# Reading a nanobody interface with a DUF1858 protein

The target is a DUF1858 domain-containing protein from an unclassified Hydrogenobaculum, and the sequence used here may be a single domain of it.

Target sequence: MNAVRISMDMTLVELFSVVPESRNLLMNYGLNKLIEEDVLDVLGDKLSVHGLFKISCVPEEEKYEVWNKIVSLTS

The binder is a nanobody (VHH) of 115 residues, starting from this sequence: QVQLQESGGGLVQPGGSLRLSCAASGSISSMMFMGWYRQPPGKQREWVATILLIGETPYADSVKGRFAISRDNAKNTVYLQMNDLKPEDTAVYYCNAVSFAGSSWGQGTQVTVSS

Modelled complex:
């Protein structure tokens, strides 16, 4: 059984297909705004996790804290 | 709260062009994204195009290749260039801007494509 490799360069759709629970962790870091404006379907396969953090102006320390939680879901 | 005002709508023949403007009352340089939506007669509002803070500009399939969204941060304005207009593009066009604090919508501008 192989561990799943993930990176912030994955698109939101790619990440969600591999780690569905990551949706909940990203909800307060910009994902809710994509959902509220009904654009997740069209932006989710073009916008990376890194891009989401960037457009949401997430501080670097908090970005890595959230990312580490997402990585822990792959164990 | 940023206030938005659309302009540039009007009556145009099929195949024609229009450029819509969305002027903001404040800075748009830090918006997560801005976009255009439209509400055709008797239908629900539908998404048209988005411009992300990071510069990417996705489009609805129905307008891809004909419409172009852009922004000018110095003028706090977002544009929608509409080319090769078709009768089905007839709608009220709305601009919106989304930040972490919330979203803002304009009042809309009418675009009518008719022979």
């Amino acid at each position: 059984m192989n561990a799943v490799r993930i990176s912030m360069d994955m698109t939101l759709v790619e990440l969600f297909s591999v780690v569905p629970e990551s949706r909940n962790l990203l909800m307060n870091y910009g994902l809710n705004k994509l959902i509220e404006e009904d654009v997740l379907d069209v932006l989710g396969d073009k916008l990376s996790v890194h891009g989401l953090f960037k457009i949401s102006c997430v501080p670097e320390e908090e970005k890595y804290e959230v990312w580490n939680k997402i990585v822990s879901l792959t164990s | 709260q940023v206030q938005l005002q659309e302009s540039g709508g009007g009556l145009v023949q099929p195949g024609g062009s229009l450029r819509l403007s969305c002027a903001a009352s404040g800075s748009i340089s830090s918006m997560m994204f801005m976009g255009w939506y439209r509400q055709p007669p008797g239908k629900q509002r539908e998404w048209v195009a988005t411009i992300l803070l990071i510069g990417e500009t996705p489009y609805a399939d129905s307008v891809k290749g004909r419409f172009a969204i852009s922004r000018d941060n110095a003028k706090n304005t977002v544009y929608l260039q509409m080319n090769d207009l078709k009768p089905e593009d007839t709608a009220v066009y709305y601009c919106n801007a989304v930040s972490f604090a919330g979203s803002s919508w304009g009042q809309g501008t009418q675009v009518t494509v008719s022979s």

The site on the target spans helices and loops, where hydrophobic residues such as L34, V39, V42, L43 and I55 lie among the charged K33, E37, K46 and K54. The nanobody meets it with its three binding loops, CDR1 to CDR3, and part of its framework. Residues are numbered sequentially along each chain, not by an antibody scheme.

Every structure and change in binding described here is computed, not measured. Each variant is built from and compared with the parent sequence, meaning the best design up to that point.

## CDR2 position 58 and CDR1 position 33

When P58F is introduced into the parent sequence, predicted binding holds steady. The binder's P58, in CDR2, rests against target L43 and K46, and phenylalanine keeps the same partners. The larger side chain brings no evident benefit, so the mutation is not kept.

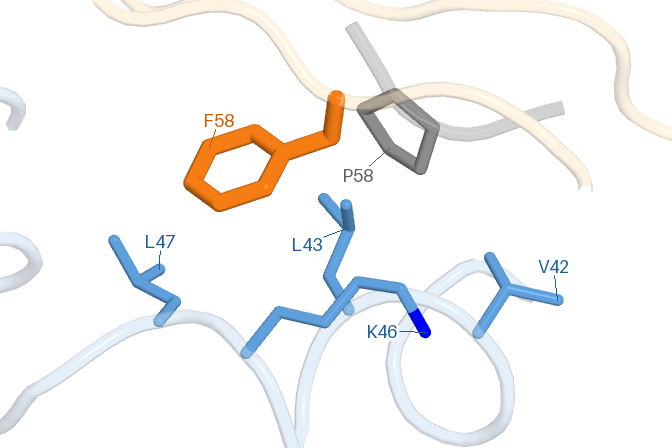
P58F near target V42, L43, K46 and L47, with the old side chain gray, the new one orange and target residues blue. Here and below, any dashes link polar atoms that lie close in one sampled model; only those that persist from model to model count as bonds in the text.

As for F33Y combined with P58F, this variant is predicted to bind more loosely. The binder's F33, in CDR1, lies against target L34, E37 and V39, but the variant cannot be placed reliably on the target, so its contacts are unknown. Since P58F alone is neutral, suspicion falls on the tyrosine, whose hydroxyl may be costly to bury in a largely nonpolar spot.

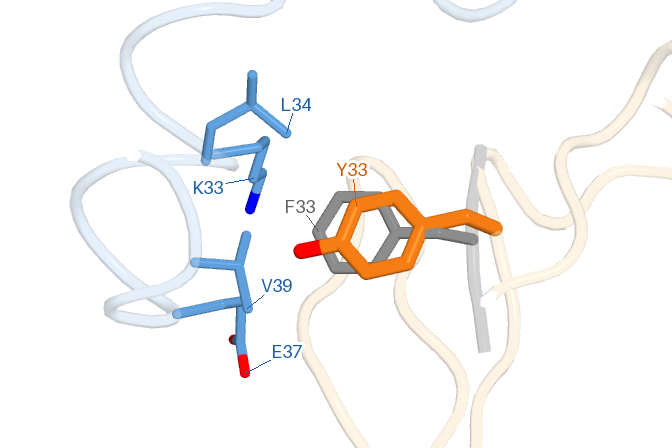
F33Y beside target K33, L34, E37 and V39.

F33R is expected to weaken binding. Arginine might seem a natural partner for target E37, but no dependable arrangement of the complex emerges to support that pairing. Trading a hydrophobic ring for a charge probably sacrifices the fit against target L34 and V39.

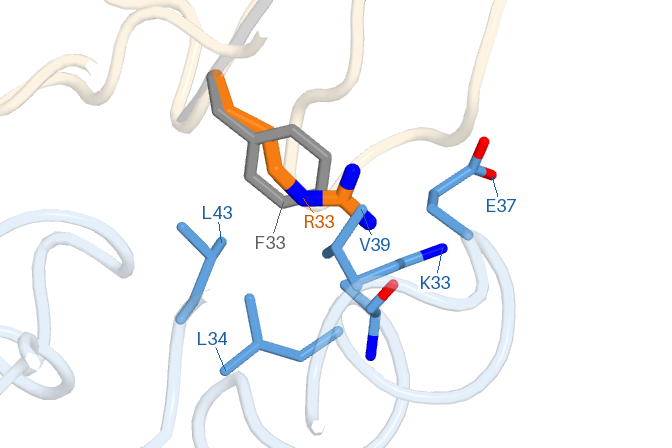
F33R laid onto the parent's pose, with target K33, L34, E37, V39 and L43.

The computed verdict on F33Q with G102Y is greatly reduced binding. Glutamine replaces the CDR1 ring with a polar amide, while tyrosine adds bulk in CDR3, where the binder's G102 only grazes target K33. The new contacts are uncertain, and the loss cannot be divided between the mutations.

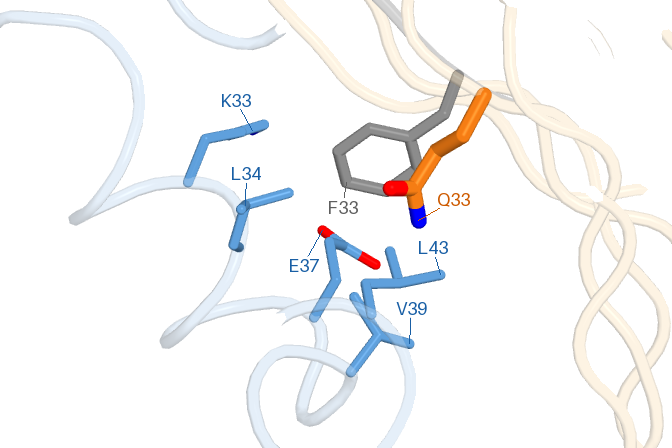
F33Q among target K33, L34, E37, V39 and L43.

## CDR3 position 103 and the CDR1 face

With S103D, the modelled interaction is undermined. The binder's S103, in CDR3, makes only marginal contact with target E37. Aspartate would put one negative charge near another, so repulsion is a reasonable inference, although there is no trustworthy structure of the variant to confirm it.

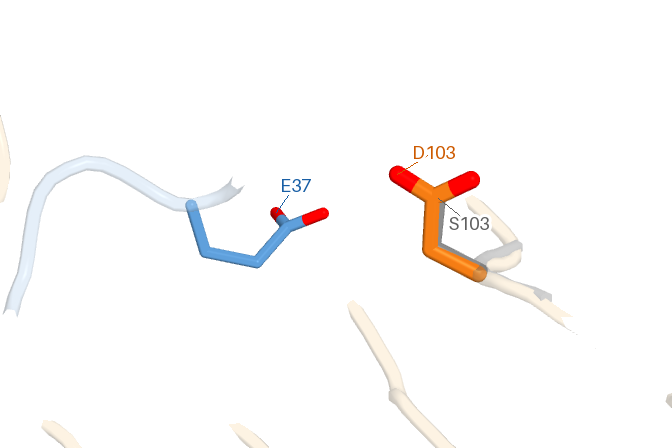
S103D overlaid on the parent's pose, next to target E37.

When M32D and P58I enter the parent sequence together, predicted binding declines. The binder's M32, in CDR1, nestles against target K33, I55 and S56, while its P58 meets target L43 and K46. Neither replacement can be located with confidence. A short, charged aspartate seems a poor substitute for methionine beside target I55, but this pair does not isolate it.

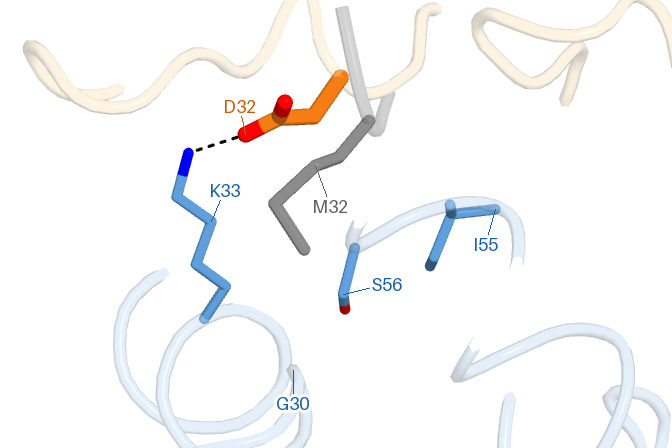
M32D with target G30, K33, I55 and S56.

In the case of F33L, the nanobody is predicted to hold the target more loosely. Leucine preserves the hydrophobic character facing target L34 and V39, yet the model settles on no clear binding mode. Hydrophobicity alone appears insufficient here, and the size and flat shape of phenylalanine probably matter too.

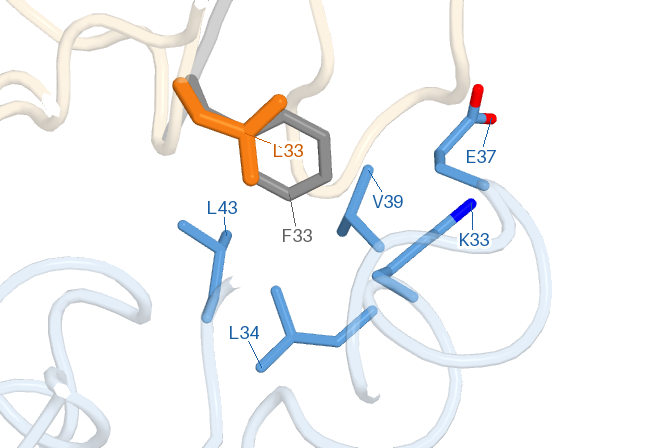
F33L facing target K33, L34, E37, V39 and L43.

## CDR2 and the target surface from K46 to C57

F33K together with I54R is expected to weaken binding. Besides removing the CDR1 ring, this variant replaces the binder's I54, a CDR2 residue that leans on target K54 and I55. Both positions gain a positive charge near a target lysine, which may be unfavorable, but their new contacts and separate effects are unresolved.

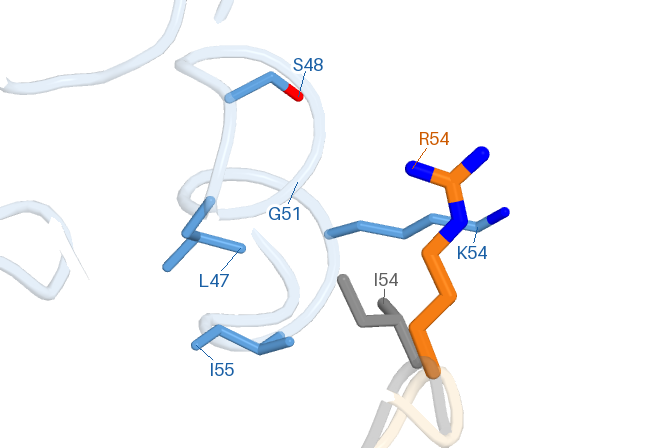
I54R placed on the parent's pose, with target L47, S48, G51, K54 and I55.

For E56Y with S103L, the predicted verdict is reduced binding. Both original residues are peripheral: the binder's E56, in CDR2, brushes target K46, and its S103 brushes target E37. The variant has no reliable placement, and these light contacts do not explain the loss.

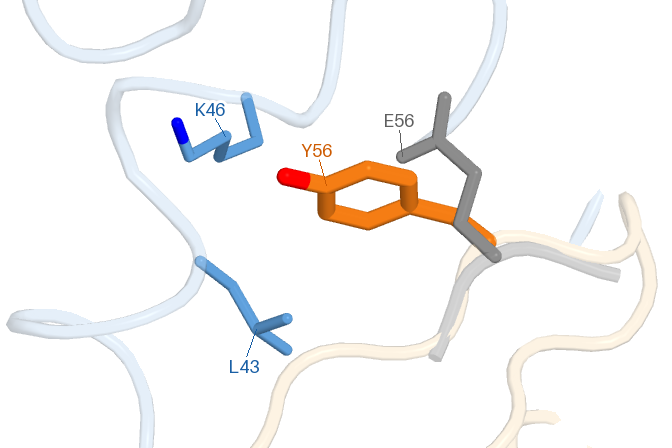
E56Y near target L43 and K46.

Due to E56M, the modelled interaction is strongly reinforced. Where glutamate hardly reaches target K46, methionine packs against both K46 and L47, and the binder's L52 also gains contact with target L47. A lysine has a hydrocarbon stem beneath its charged tip, so this target loop plausibly suits a flexible nonpolar partner better than an opposite charge. E56M joins the parent sequence, which until now has been the starting design.

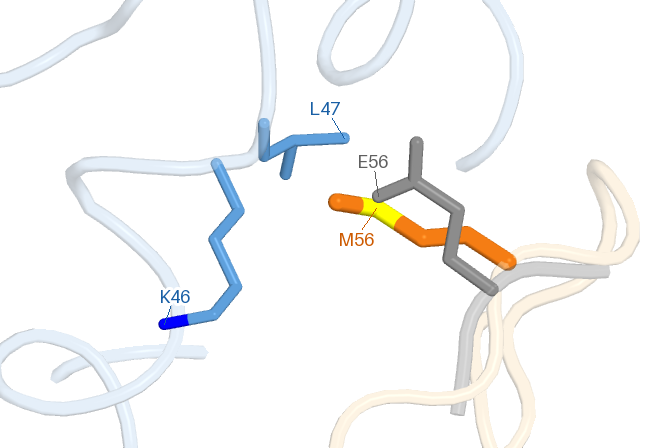
E56M alongside target K46 and L47.

When L53R and P58V are introduced into this new parent sequence, predicted binding improves. In CDR2, the binder's L53 touches target I55; arginine keeps that contact, reaches target C57 and donates a hydrogen bond to the backbone of target K54. Valine retains proline's partners, target L43 and K46. Elsewhere, hydrogen bonds from the binder's N96 and S103 to target E37 are lost. Arginine's long stem and polar tip offer a plausible explanation for the gain, but neither mutation is tested alone. Both are carried forward.

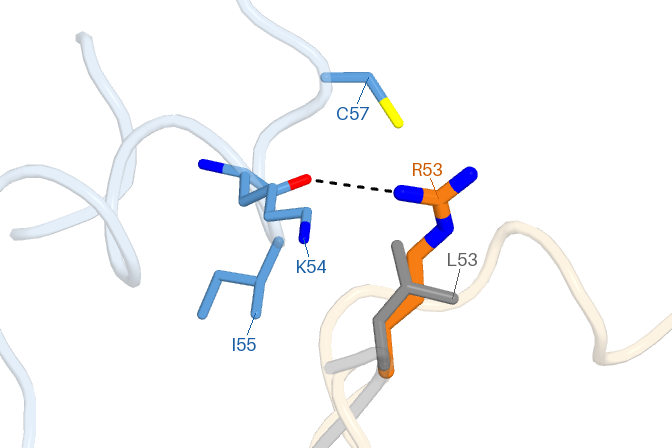
L53R with target K54, I55 and C57.

## The binder residues around target I55

Turning to M32D on its own, the variant is predicted to bind far more loosely. In the current parent sequence, the binder's M32 spreads across target G30, K33, I55 and S56, whereas the aspartate variant finds no convincing position. This time the loss belongs to a single mutation. A likely reason is that aspartate gives up nonpolar contact and is costly to remove from water, even with target K33 nearby.

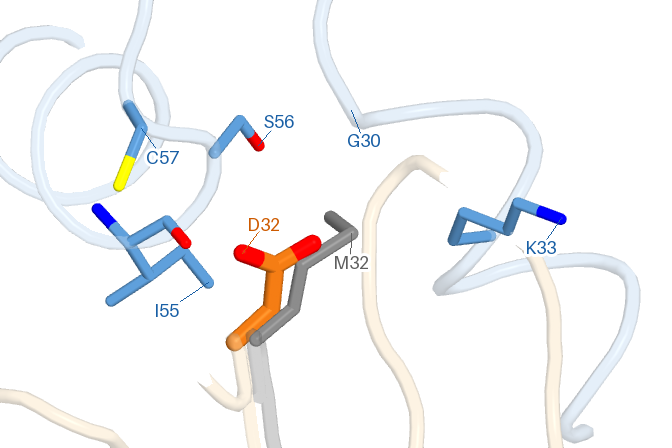
M32D amid target G30, K33, I55, S56 and C57.

I54D is expected to weaken binding. The binder's isoleucine sits against target I55 in this parent, while aspartate contacts target K54 instead, and the binder's R53 loses its hydrogen bond to the K54 backbone. Bringing an acid to a lysine apparently does not repay the lost hydrophobic contact and the disturbance next door.

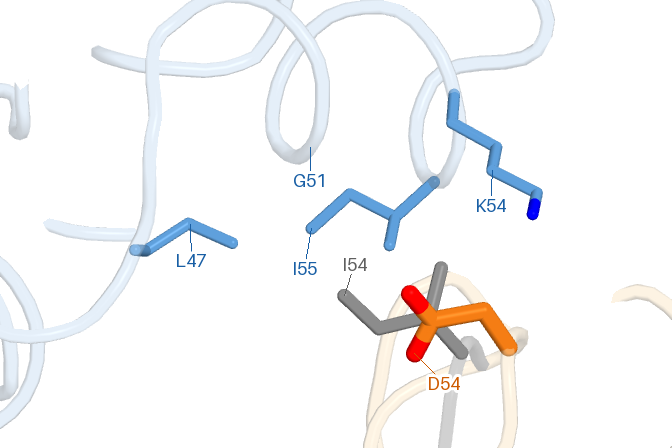
I54D near target L47, G51, K54 and I55.

The computed verdict on M32F with V98D is sharply reduced binding. A rigid ring replaces the flexible CDR1 methionine, and an acid replaces the binder's V98, which packs from CDR3 against target K33 and E37. Crowding at binder position 32 and repulsion from target E37 are both possible, but the complex is too uncertain to show either, and the two effects are not separated.

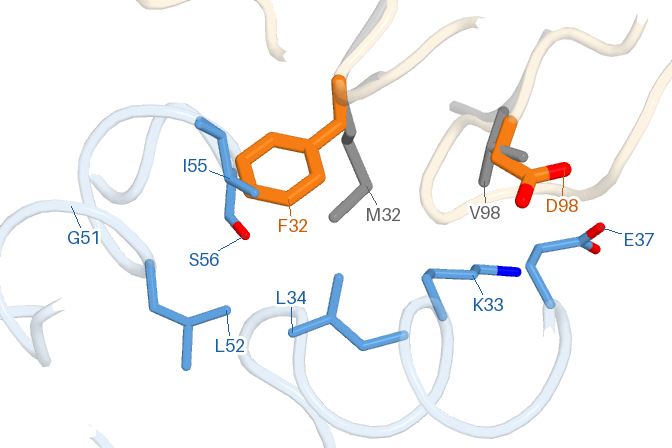
M32F and V98D laid onto the parent's pose, with target K33, L34, E37, G51, L52, I55 and S56.

## CDR3 position 100 and the CDR1 and CDR2 contacts

With M34T and F100M, the predicted interaction is reinforced. Binder position 34, in CDR1, makes no lasting contact with the target as either methionine or threonine. In CDR3, the binder's F100 lies against target S56, whereas M100 settles on target Y29 and G30. A flexible, sulfur-containing chain may suit that loop and its aromatic ring, though an indirect contribution from M34T cannot be excluded. Both mutations enter the parent sequence.

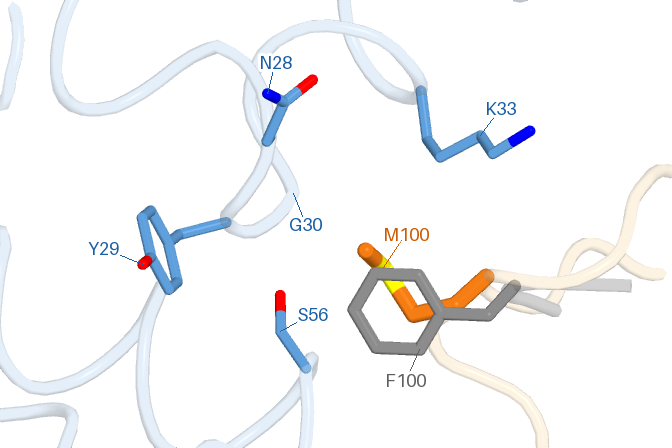
F100M beside target N28, Y29, G30, K33 and S56.

When I54E is made in the updated parent sequence, predicted binding declines. Isoleucine fits against target K54 and I55, but glutamate only skims target L47 and I55, and the binder's R53 loses contact with target C57. As with aspartate, an acid here seems to loosen both its own packing and its neighbor's.

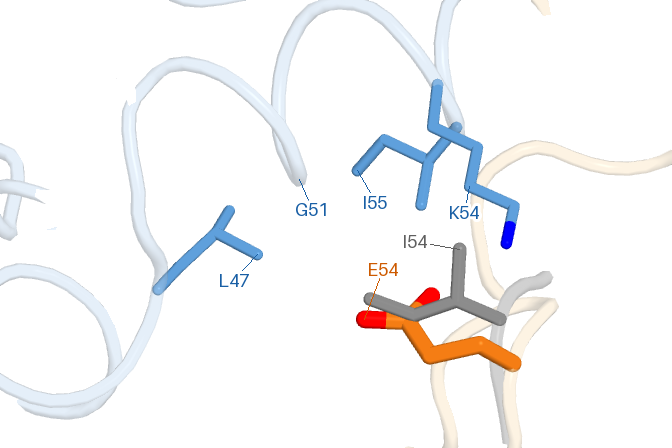
I54E with target L47, G51, K54 and I55.

As for F33P, the nanobody is predicted to bind far more loosely. The binder's F33 now covers target K33, L34, E37 and V39, and the proline variant yields no credible bound arrangement. Proline cannot span the same surface, and its constrained backbone may also distort CDR1.

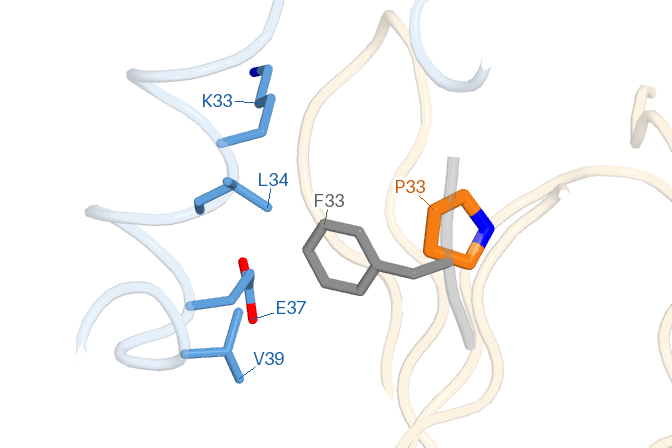
F33P superimposed on the parent's pose, with target K33, L34, E37 and V39.

I54H with M100L is expected to weaken binding. Histidine keeps isoleucine's partners, target K54 and I55, but the binder's R53 loses its hydrogen bond to the target backbone. Leucine exchanges methionine's close fit on target Y29 and G30 for glancing contacts with N28, Y29, G30, K33 and S56. Either change could account for the decline, and neither is kept.

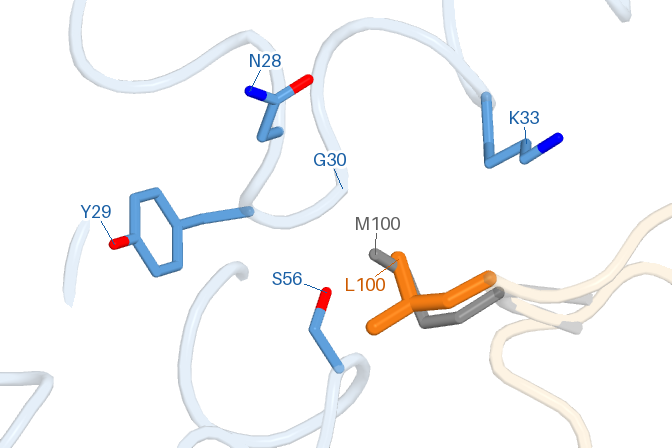
M100L near target N28, Y29, G30, K33 and S56.

## The interface as a whole

The best design of the series carries M34T, L53R, E56M, P58V and F100M. It is predicted to bind far better than the starting design, and its interface is modelled with moderate confidence.

Final sequence: QVQLQESGGGLVQPGGSLRLSCAASGSISSMMFTGWYRQPPGKQREWVATILRIGMTVYADSVKGRFAISRDNAKNTVYLQMNDLKPEDTAVYYCNAVSMAGSSWGQGTQVTVSS

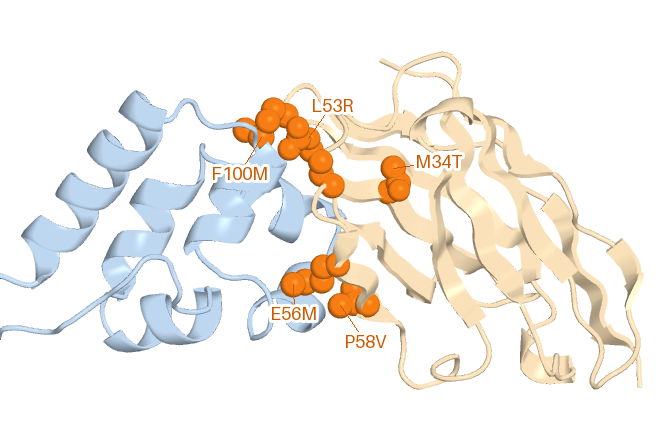
The whole final complex, with the target pale blue, the binder pale orange and side chains that differ from the start as orange spheres.

The predictions favor a largely hydrophobic binding face, supported by well-placed hydrogen bonds. In CDR1, they favor methionine at 32, against target G30, K33, I55 and S56, and phenylalanine at 33, over target L34 and V39. Every variant that replaces either residue fares worse.

In CDR2, the clearest predicted gain comes from methionine at 56, which covers target K46 and L47, with the binder's L52 also meeting L47. Isoleucine is preferred at 54. Arginine at 53, bonded to the backbone of target K54, is favored in combination with valine at 58, a position that also tolerates phenylalanine.

In CDR3, the favored design keeps valine at 98 and places methionine at 100 against target Y29 and G30, a change tested only alongside threonine at 34. In the final model, the binder's N96 again hydrogen-bonds to target E37. From the framework, Y37 bonds to that glutamate's backbone and W47 rests on target V39 and V42.

The predictions argue against acids at binder positions 32, 54 and 103, and possibly 98, and against exchanging the phenylalanine at 33 for a smaller, polar or charged side chain. Although the site carries several charges, they favor fitting its nonpolar surfaces, lysine stems included, over simply placing an opposite charge beside each one.